# A nanobody at the fibronectin type-III domain of LRRN1

The starting design is a 114-residue nanobody that sits against the strands and adjoining loops of the fibronectin type-III domain of human leucine-rich repeat neuronal protein 1 (LRRN1).

Target sequence: QVLKIYVKQTESHSILVSWKVNSNVMTSNLKWSSATMKIDNPHITYTARVPVDVHEYNLTHLQPSTDYEVCLTVSNIHQQTQKSCVNVTTKNA

Starting nanobody: QVQLQESGGGLVQAGGSLRLSCAASGSISSKDNMGWYRQAPGKQREFVAISAEYGTAYAGSVKGRFTISRDNAKNTVYLQMNSLEPEDTAVYYCNVYKGGRDYWGQGTQVTVSA

Folding the sequences together gives this model.
Amino acid sequence: QVLKIYVKQTESHSILVSWKVNSNVMTSNLKWSSATMKIDNPHITYTARVPVDVHEYNLTHLQPSTDYEVCLTVSNIHQQTQKSCVNVTTKNA
Amino acid sequence: QVQLQESGGGLVQAGGSLRLSCAASGSISSKDNMGWYRQAPGKQREFVAISAEYGTAYAGSVKGRFTISRDNAKNTVYLQMNSLEPEDTAVYYCNVYKGGRDYWGQGTQVTVSA
């Protein structure tokens, strides 16, 4: 509810994702202090730190016509976390 | 152990362009994140841009004006800064994130005059 990731644009070798933090619902008084992006399919597992003031990430060098699960996990300094995932398929080459 | 050397800073008028470079040496590969942060006087260091193995991202304040690029053969990351504004004045730091640790260069001063 506080975090939602969505696909903004899909190409054959890239996926642009963005996310919103729902400011209308406060589940904590704490700001998010870390974020991690994960990409997963049978052949690739990739995890990257995402700076917390970023709300958009362009995933690149991906394979065409391939299913990916893209997850964003955010955490505060008290290790409370939220996770949001989308499934997306890259376009044909 | 990673060592970083920035170059390309300087004084430029508003609307101008600069290109920063950062050469990394030591134990680094194409899988390690490279990027740029900046720190203005009296402010905390803030994120500018990152180039990771499978992605790129920009701070909202520089998106569309700055472009990060990377030459993995030279372990070098670049920041092309266009349409510079006085608010871009800061010390720019190269960053590598490897093995859960951040490595930083010495910084290069960018000053944008009105």
């Amino acid at each position: 509810q506080v975090l939602k990731i969505y696909v903004k644009q899909t190409e054959s070798h890239s996926i642009l994702v963005s996310w919103k933090v729902n400011s209308n619902v406060m589940t904590s008084n704490l700001k998010w202090s870390s974020a991690t992006m994960k990409i997963d399919n049978p052949h690739i597992t990739y995890t990257a730190r995402v700076p917390v003031d970023v709300h958009e990430y362009n995933l690149t060098h991906l394979q065409p016509s391939t299913d990916y699960e893209v997850c964003l996990t955010v955490s505060n300094i008290h290790q409370q976390t939220q996770k949001s995932c989308v499934n997306v398929t890259t376009k044909n080459a | 152990q990673v060592q970083l050397q920035e170059s390309g800073g300087g004084l430029v008028q508003a609307g101008g362009s600069l290109r920063l470079s950062c050469a990394a040496s030591g134990s680094i590969s194409s899988k390690d994140n490279m990027g740029w942060y900046r720190q203005a006087p009296g402010k905390q260091r803030e994120f500018v841009a990152i180039s990771a193995e499978y992605g790129t991202a920009y701070a909202g304040s520089v998106k569309g004006r700055f472009t990060i690029s990377r030459d993995n053969a030279k372990n070098t990351v670049y920041l092309q800064m266009n349409s510079l504004e006085p608010e871009d004045t800061a010390v720019y730091y190269c960053n590598v994130y490897k093995g859960g640790r951040d490595y930083w260069g010495q910084g290069t001063q960018v000053t944008v005059s009105a």

The binder's CDR2 loop pairs backbone to backbone with the target, joining its Y54 to target T60 and its T56 to target N58. Framework residue F47 rests on target P51 and V54, while binder K63 forms a salt bridge with target E56, close to the target's like-charged K8. From CDR3, Y97 and D102 meet target R49.

Every structure and binding change here is computed, and none has been checked by measurement. Each design is made from the running best, initially the starting nanobody, and replacements carry forward only when they improve on it.

## The CDR2 loop and the contact at target R49

The first replacement is Y54P. Besides its backbone bond, the tyrosine lies against target I39, Y46 and H61. Carrying Y54P, the binder is predicted to bind worse than the running best. Proline keeps the bond to T60 and still reaches I39 and Y46, but target H61 loses both this contact and its hydrogen bond to the backbone of binder E53. That looser hold on H61 may be the cost.

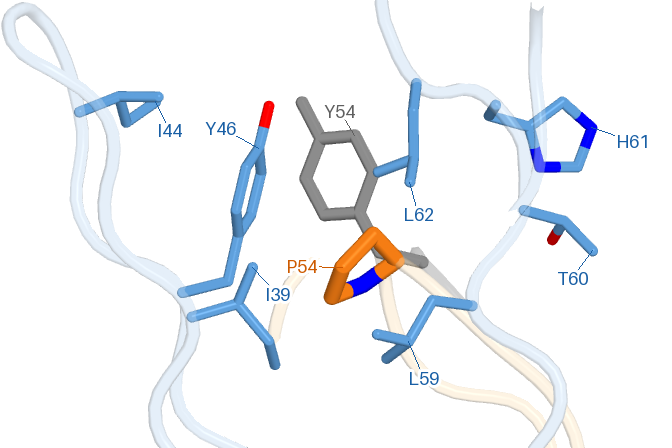
Y54P beside target I39, Y46 and H61, with the old side chain gray, the new one orange and target residues blue. Each close-up shows one of several predicted models, with close polar atoms joined by dashes; the description keeps to bonds found in a majority of the models.

Next comes A52P+G55R+A57I. Binder A52 and G55 only graze the target, while A57 rests on target V54 and Y57. The prediction: a far worse binder. No reliable pose emerges. Larger side chains may crowd the loop, though no single replacement can be blamed.

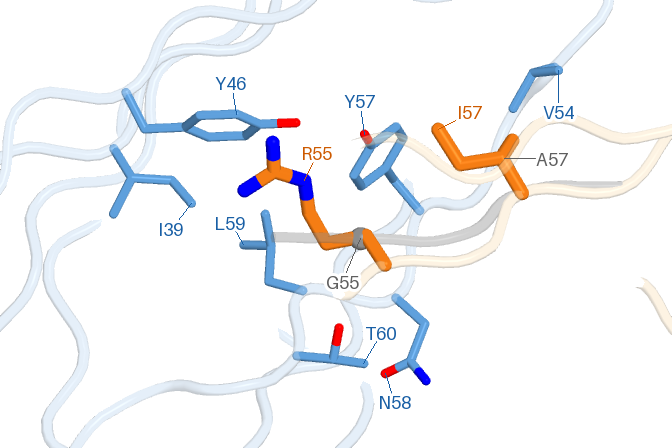
G55R and A57I laid onto the earlier design's pose, near target V54, Y57, N58 and T60.

Y97F removes the hydroxyl from a ring that leans on target R49. This variant is expected to associate about as readily as the running best, and it is not kept. Phenylalanine makes the same contact, suggesting that the hydroxyl adds little.

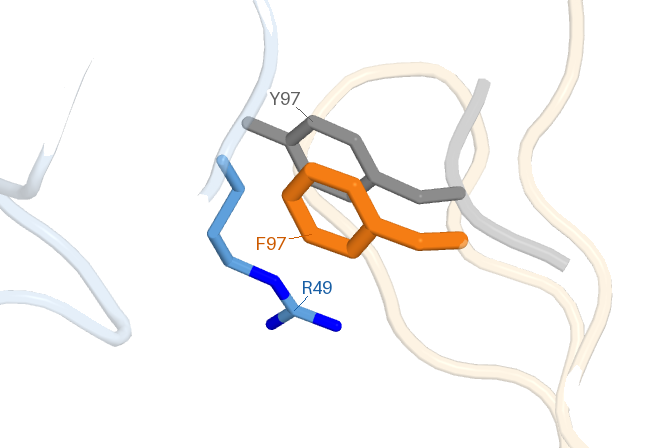
Y97F next to target R49.

K31F+T56A+Y97N changes a CDR1 lysine with no lasting target contact, the threonine paired with target N58, and the ring on target R49. The variant is modelled as a much weaker binder than the running best. It cannot be placed with confidence, so contacts offer no explanation.

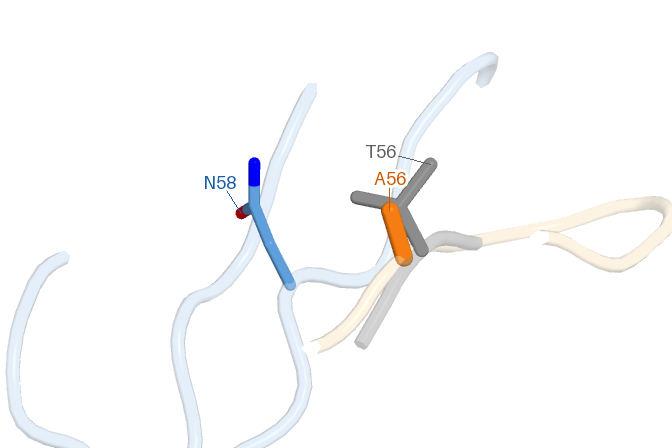
T56A next to target N58.

## Around target Y46 and Y57

Y54R puts a long, positively charged side chain where the tyrosine meets target I39, Y46 and H61. With this replacement, the binder is predicted to bind more strongly, and it becomes the running best. Arginine lies against target I44 and Y46 and keeps the backbone pairing with T60. It also gains hydrogen bonds from its own backbone to Y46 and from its side chain to the backbone of H61. Arginine probably suits this spot because its stem can cover nonpolar surface while its tip reaches a polar partner.

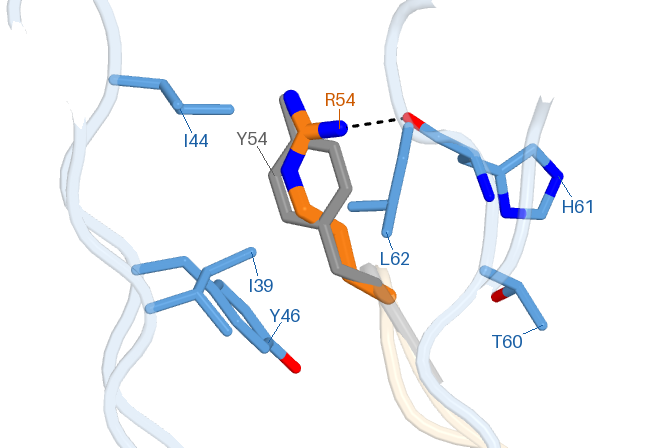
Y54R among target I44, Y46, T60 and H61.

I50Q+R54Y+A57L reverses that change and alters two more residues: I50, which touches target P51, and A57, which now rests on target Y57. The computed binding verdict is strongly unfavorable. Tyrosine resumes its old contacts, and binder Q50 and N33 bond to the backbone of target R49. Despite these and other new bonds, binder G55 and T56 lose their backbone links to target T60 and N58, which suggests that the loop has shifted.

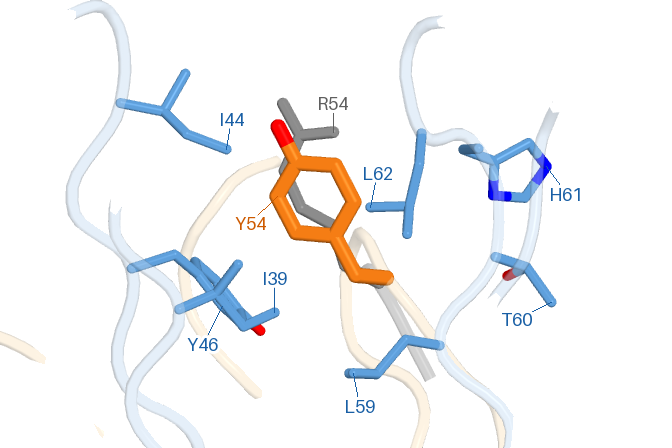
R54Y among target I39, Y46, T60 and H61.

R54Q+T56I+Y58N replaces the two residues paired with the backbones of target T60 and N58, plus a tyrosine with no steady contact. Carrying all three, the binder is expected to bind far worse than the running best. Its pose is uncertain, and losing the arginine is only one possible cause.

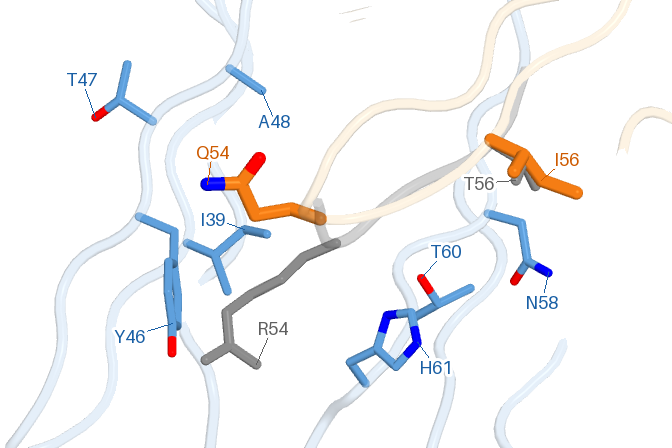
R54Q and T56I near target Y46, N58, T60 and H61.

R54F+A57L+Y97N alters the side chains resting on target Y46, Y57 and R49, respectively. The modelled result: a much worse binder. There is no dependable pose from which to separate the three effects.

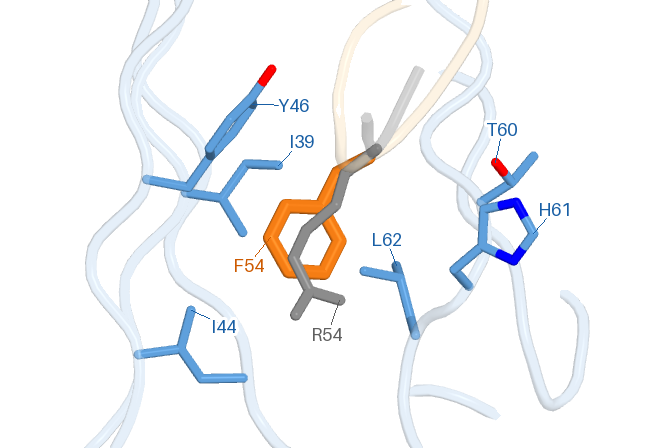
R54F beside target I44, Y46 and H61.

A57L alone enlarges the alanine that sits on target Y57. The variant is predicted to associate far less readily than the running best. Leucine still touches Y57, and binder N33 gains contacts with target A48 and R49, but the backbones of binder E53, G55 and T56 all lose hydrogen bonds to the target. The extra bulk seems to lever CDR2 out of position. It may also have hurt the earlier designs with leucine or isoleucine here.

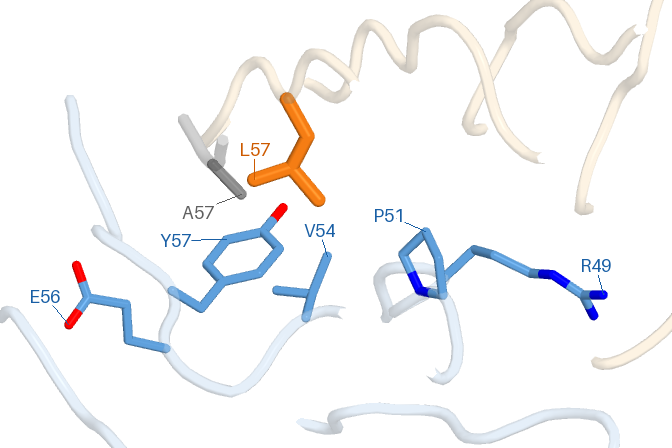
A57L near target P51, V54 and Y57.

## Along target T60 and H61, and across to R49

N33F+G55P+N95L changes two asparagines that merely brush target R49, and the glycine whose backbone bonds to target T60. This variant is computed to be a far weaker binder than the running best. No clear pose is found. Proline restricts the backbone and lacks an amide hydrogen, so it is a plausible culprit, but it is not tested alone.

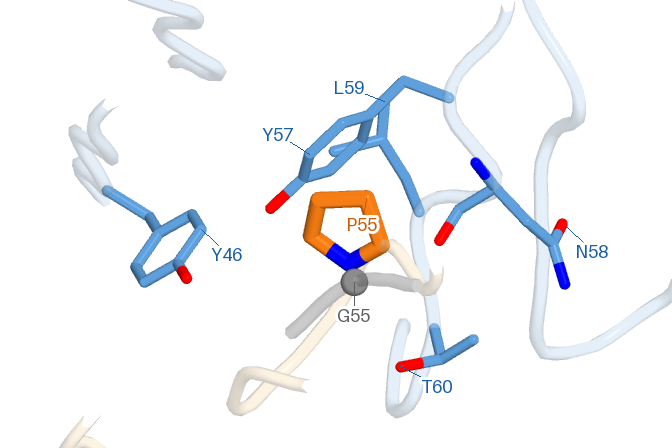
G55P laid onto the earlier design's pose, near target N58, L59 and T60.

E53D shortens a glutamate that lies on target Y46 and bonds through its backbone to target H61. Edited this way, the binder is expected to bind less strongly. Aspartate keeps both contacts, so they do not explain the drop, though a shorter side chain might cover the ring less well.

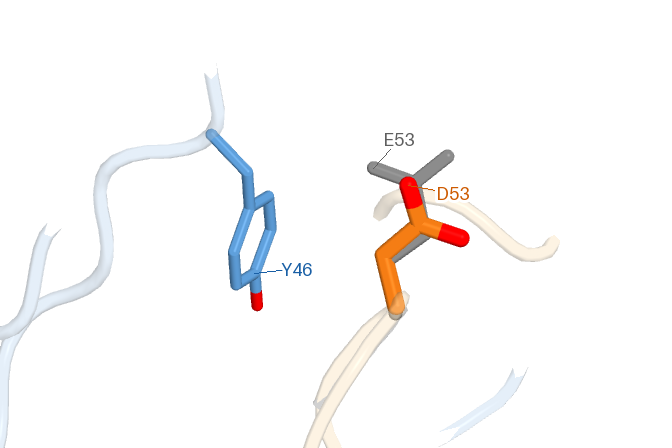
E53D next to target Y46.

E53D+Y97Q+R101G repeats that shortening, replaces the ring on target R49 and removes an arginine with no persistent contact. The predicted verdict on binding is sharply unfavorable. Binder D53 keeps its bond to target H61 but no longer rests on Y46, while Q97 still touches target R49. Weakening two parts of the interface at once could account for the large loss.

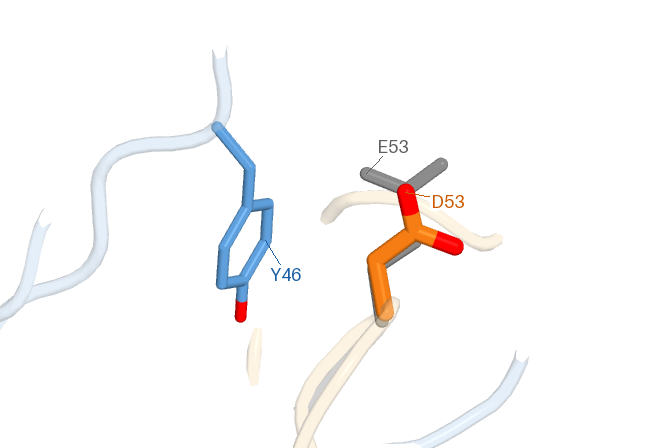
E53D, from the triple replacement, with target Y46.

## Binder position 54 and its neighbors

R54S trims the arginine that spans target I44, Y46 and H61 to a small polar residue. Carrying R54S, the binder is modelled to bind far worse than the running best. It has no trustworthy pose, and serine is presumably too short to stand in for either the stem or the tip.

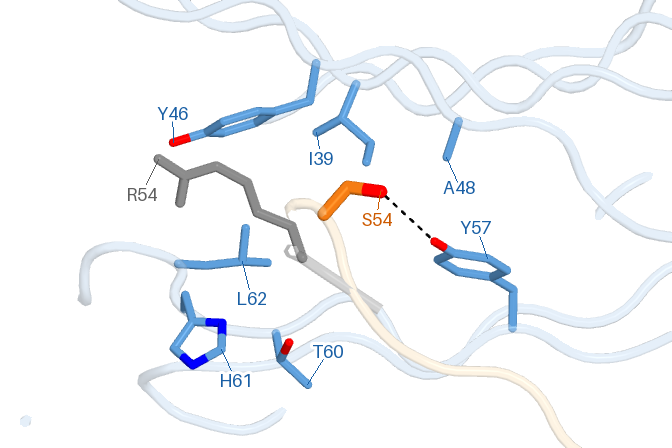
R54S near target I39, Y46, T60 and H61.

R54N offers the same patch a short amide. The prediction: a far worse binder. Asparagine touches target Y46, keeps the backbone pairing with T60 and adds a further bond to that residue's backbone, but it misses I44 and H61. Hydrogen bonding without reach appears insufficient.

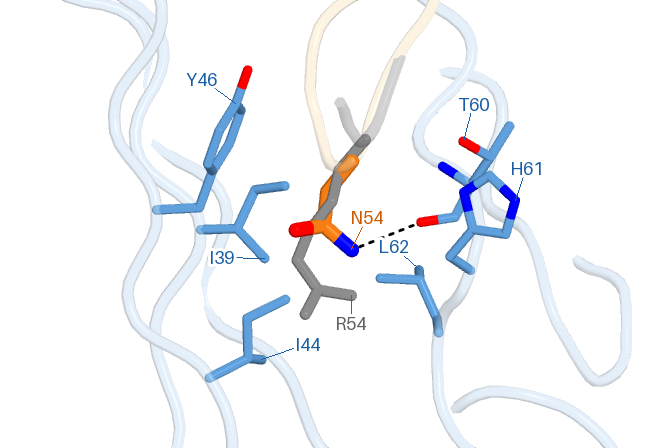
R54N among target I44, Y46, T60 and H61.

R54I exchanges the arginine on target I44 and Y46 for a branched hydrocarbon. This variant is computed to associate less readily than the running best. Isoleucine nestles against target I39, Y46, A48, Y57 and L59, but the arginine's bonds to Y46 and H61 disappear, as do the backbone bonds of binder E53 and G55. Nonpolar contact may explain why it fares better than serine or asparagine, yet it apparently cannot repay the lost bonds.

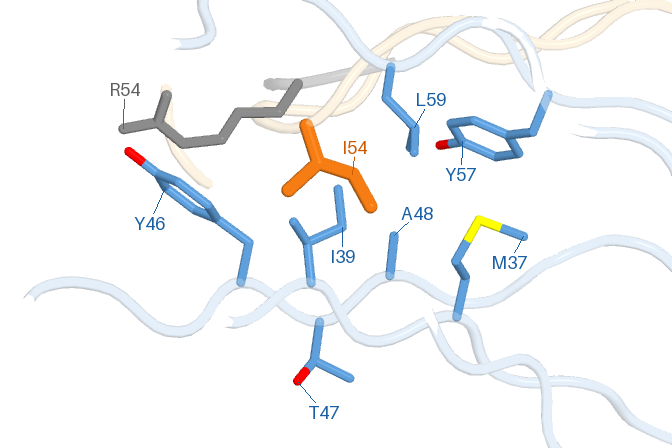
R54I among target I39, Y46, A48, Y57 and L59.

N33E+E53F+R54L changes the asparagine at the edge of target R49 and two residues lying on target Y46. The variant is predicted to be a much weaker binder than the running best. Binder F53 and L54 both touch Y46, and binder E33 bonds to the backbone of R49. However, the arginine's extra bonds are gone, binder I50 leaves target P51, and binder G55 releases target T60. These losses probably outweigh the gain.

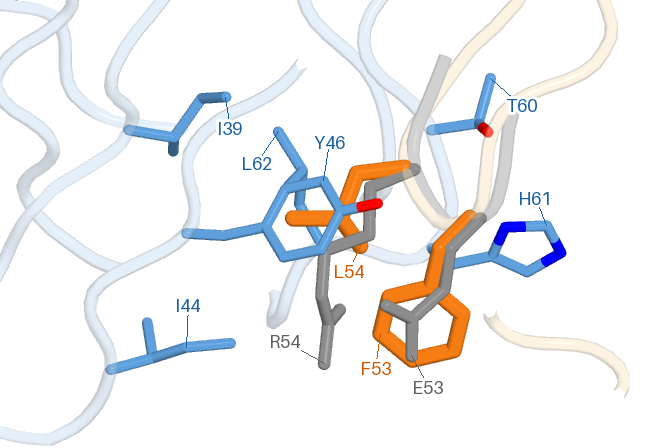
R54L and E53F near target I44, Y46 and H61.

## Around target R49 and P51

Y97Q, now on its own, replaces the ring against target R49 with a flexible amide. With this change, the binder is expected to bind less strongly. Glutamine keeps the contact and even adds a hydrogen bond. Since phenylalanine matched tyrosine, R49 likely prefers an aromatic face, a common partner for arginine's flat, charged group.

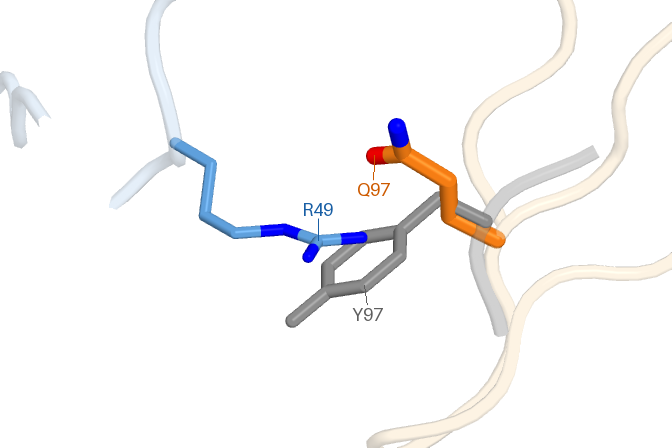
Y97Q next to target R49.

N33D+I50L+T56S alters the asparagine skimming target R49, the isoleucine on target P51 and the threonine paired with target N58. The computed binding verdict is favorable, and this design becomes the running best. Binder L50 reaches both target P51 and Y57, while binder A57 gives up its contact with Y57. Serine preserves the backbone pairing, and D33 still only skims R49. A better fit for leucine, or attraction between the aspartate and R49, could contribute, but none of the three replacements is isolated.

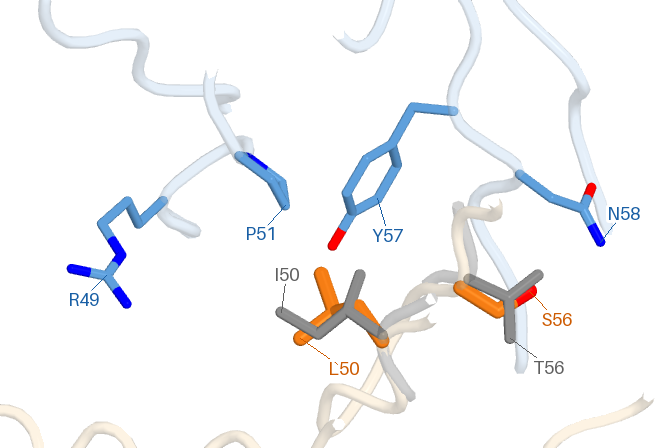
I50L and T56S near target P51, Y57 and N58.

L50M+A52Y+G55T replaces that leucine, the alanine lightly touching target Y46 and Y57, and the glycine bonded to target T60. Carrying these, the binder is predicted to bind far worse than the running best. Its placement is unresolved. As in the earlier design that enlarged positions 52 and 55, crowding is a reasonable guess.

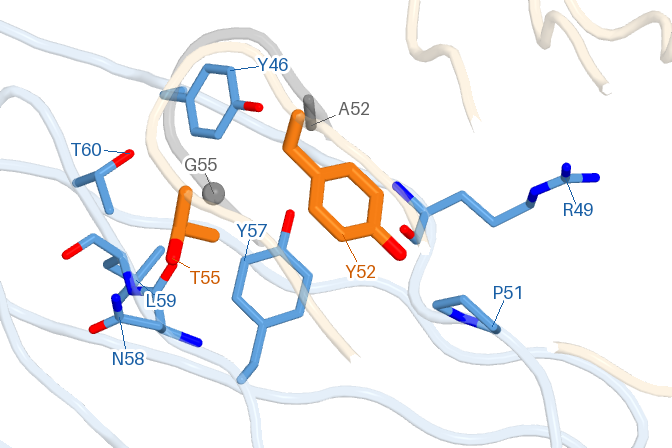
G55T and A52Y laid onto the earlier design's pose, near target Y46, Y57 and T60.

## The whole interface

The best design overall carries N33D+I50L+Y54R+T56S. It is predicted to bind far better than the starting nanobody, and its interface is modelled with confidence.

Final sequence: QVQLQESGGGLVQAGGSLRLSCAASGSISSKDDMGWYRQAPGKQREFVALSAERGSAYAGSVKGRFTISRDNAKNTVYLQMNSLEPEDTAVYYCNVYKGGRDYWGQGTQVTVSA

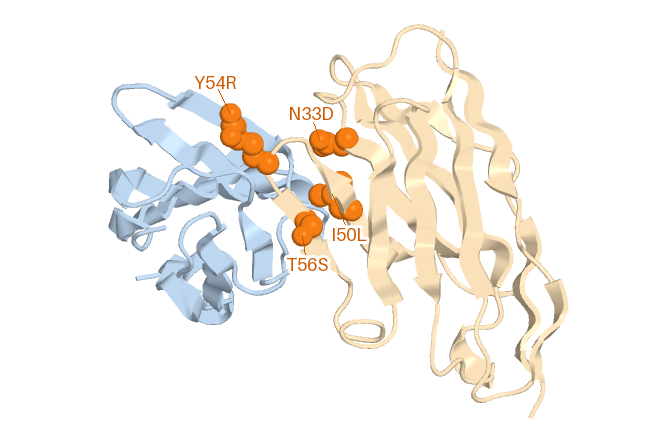
The final complex, with the target pale blue, the binder pale orange and the side chains of N33D+I50L+Y54R+T56S as orange spheres.

The predictions favor a binder whose CDR2 backbone, from position 53 to 56, stays hydrogen bonded to target N58, T60 and H61. Arginine is the best residue tried at binder position 54, where it covers target Y46 and reaches the backbone of H61. Glutamate is preferred to aspartate at 53, a small alanine to leucine at 57, and an aromatic ring to glutamine at 97. Binder D33, L50 and S56 are favored as a set. Binder F47 on target P51 and V54, and the salt bridges from K63 to target E56 and D102 to target R49, complete the modelled interface, though these residues are never varied.

The predictions argue against short polar residues at 54 and bulk at 57. They also caution against enlarging A52 or G55, although that evidence comes only from combined replacements. In these designs, added contacts never make up for losing the hydrogen bonds along the CDR2 backbone.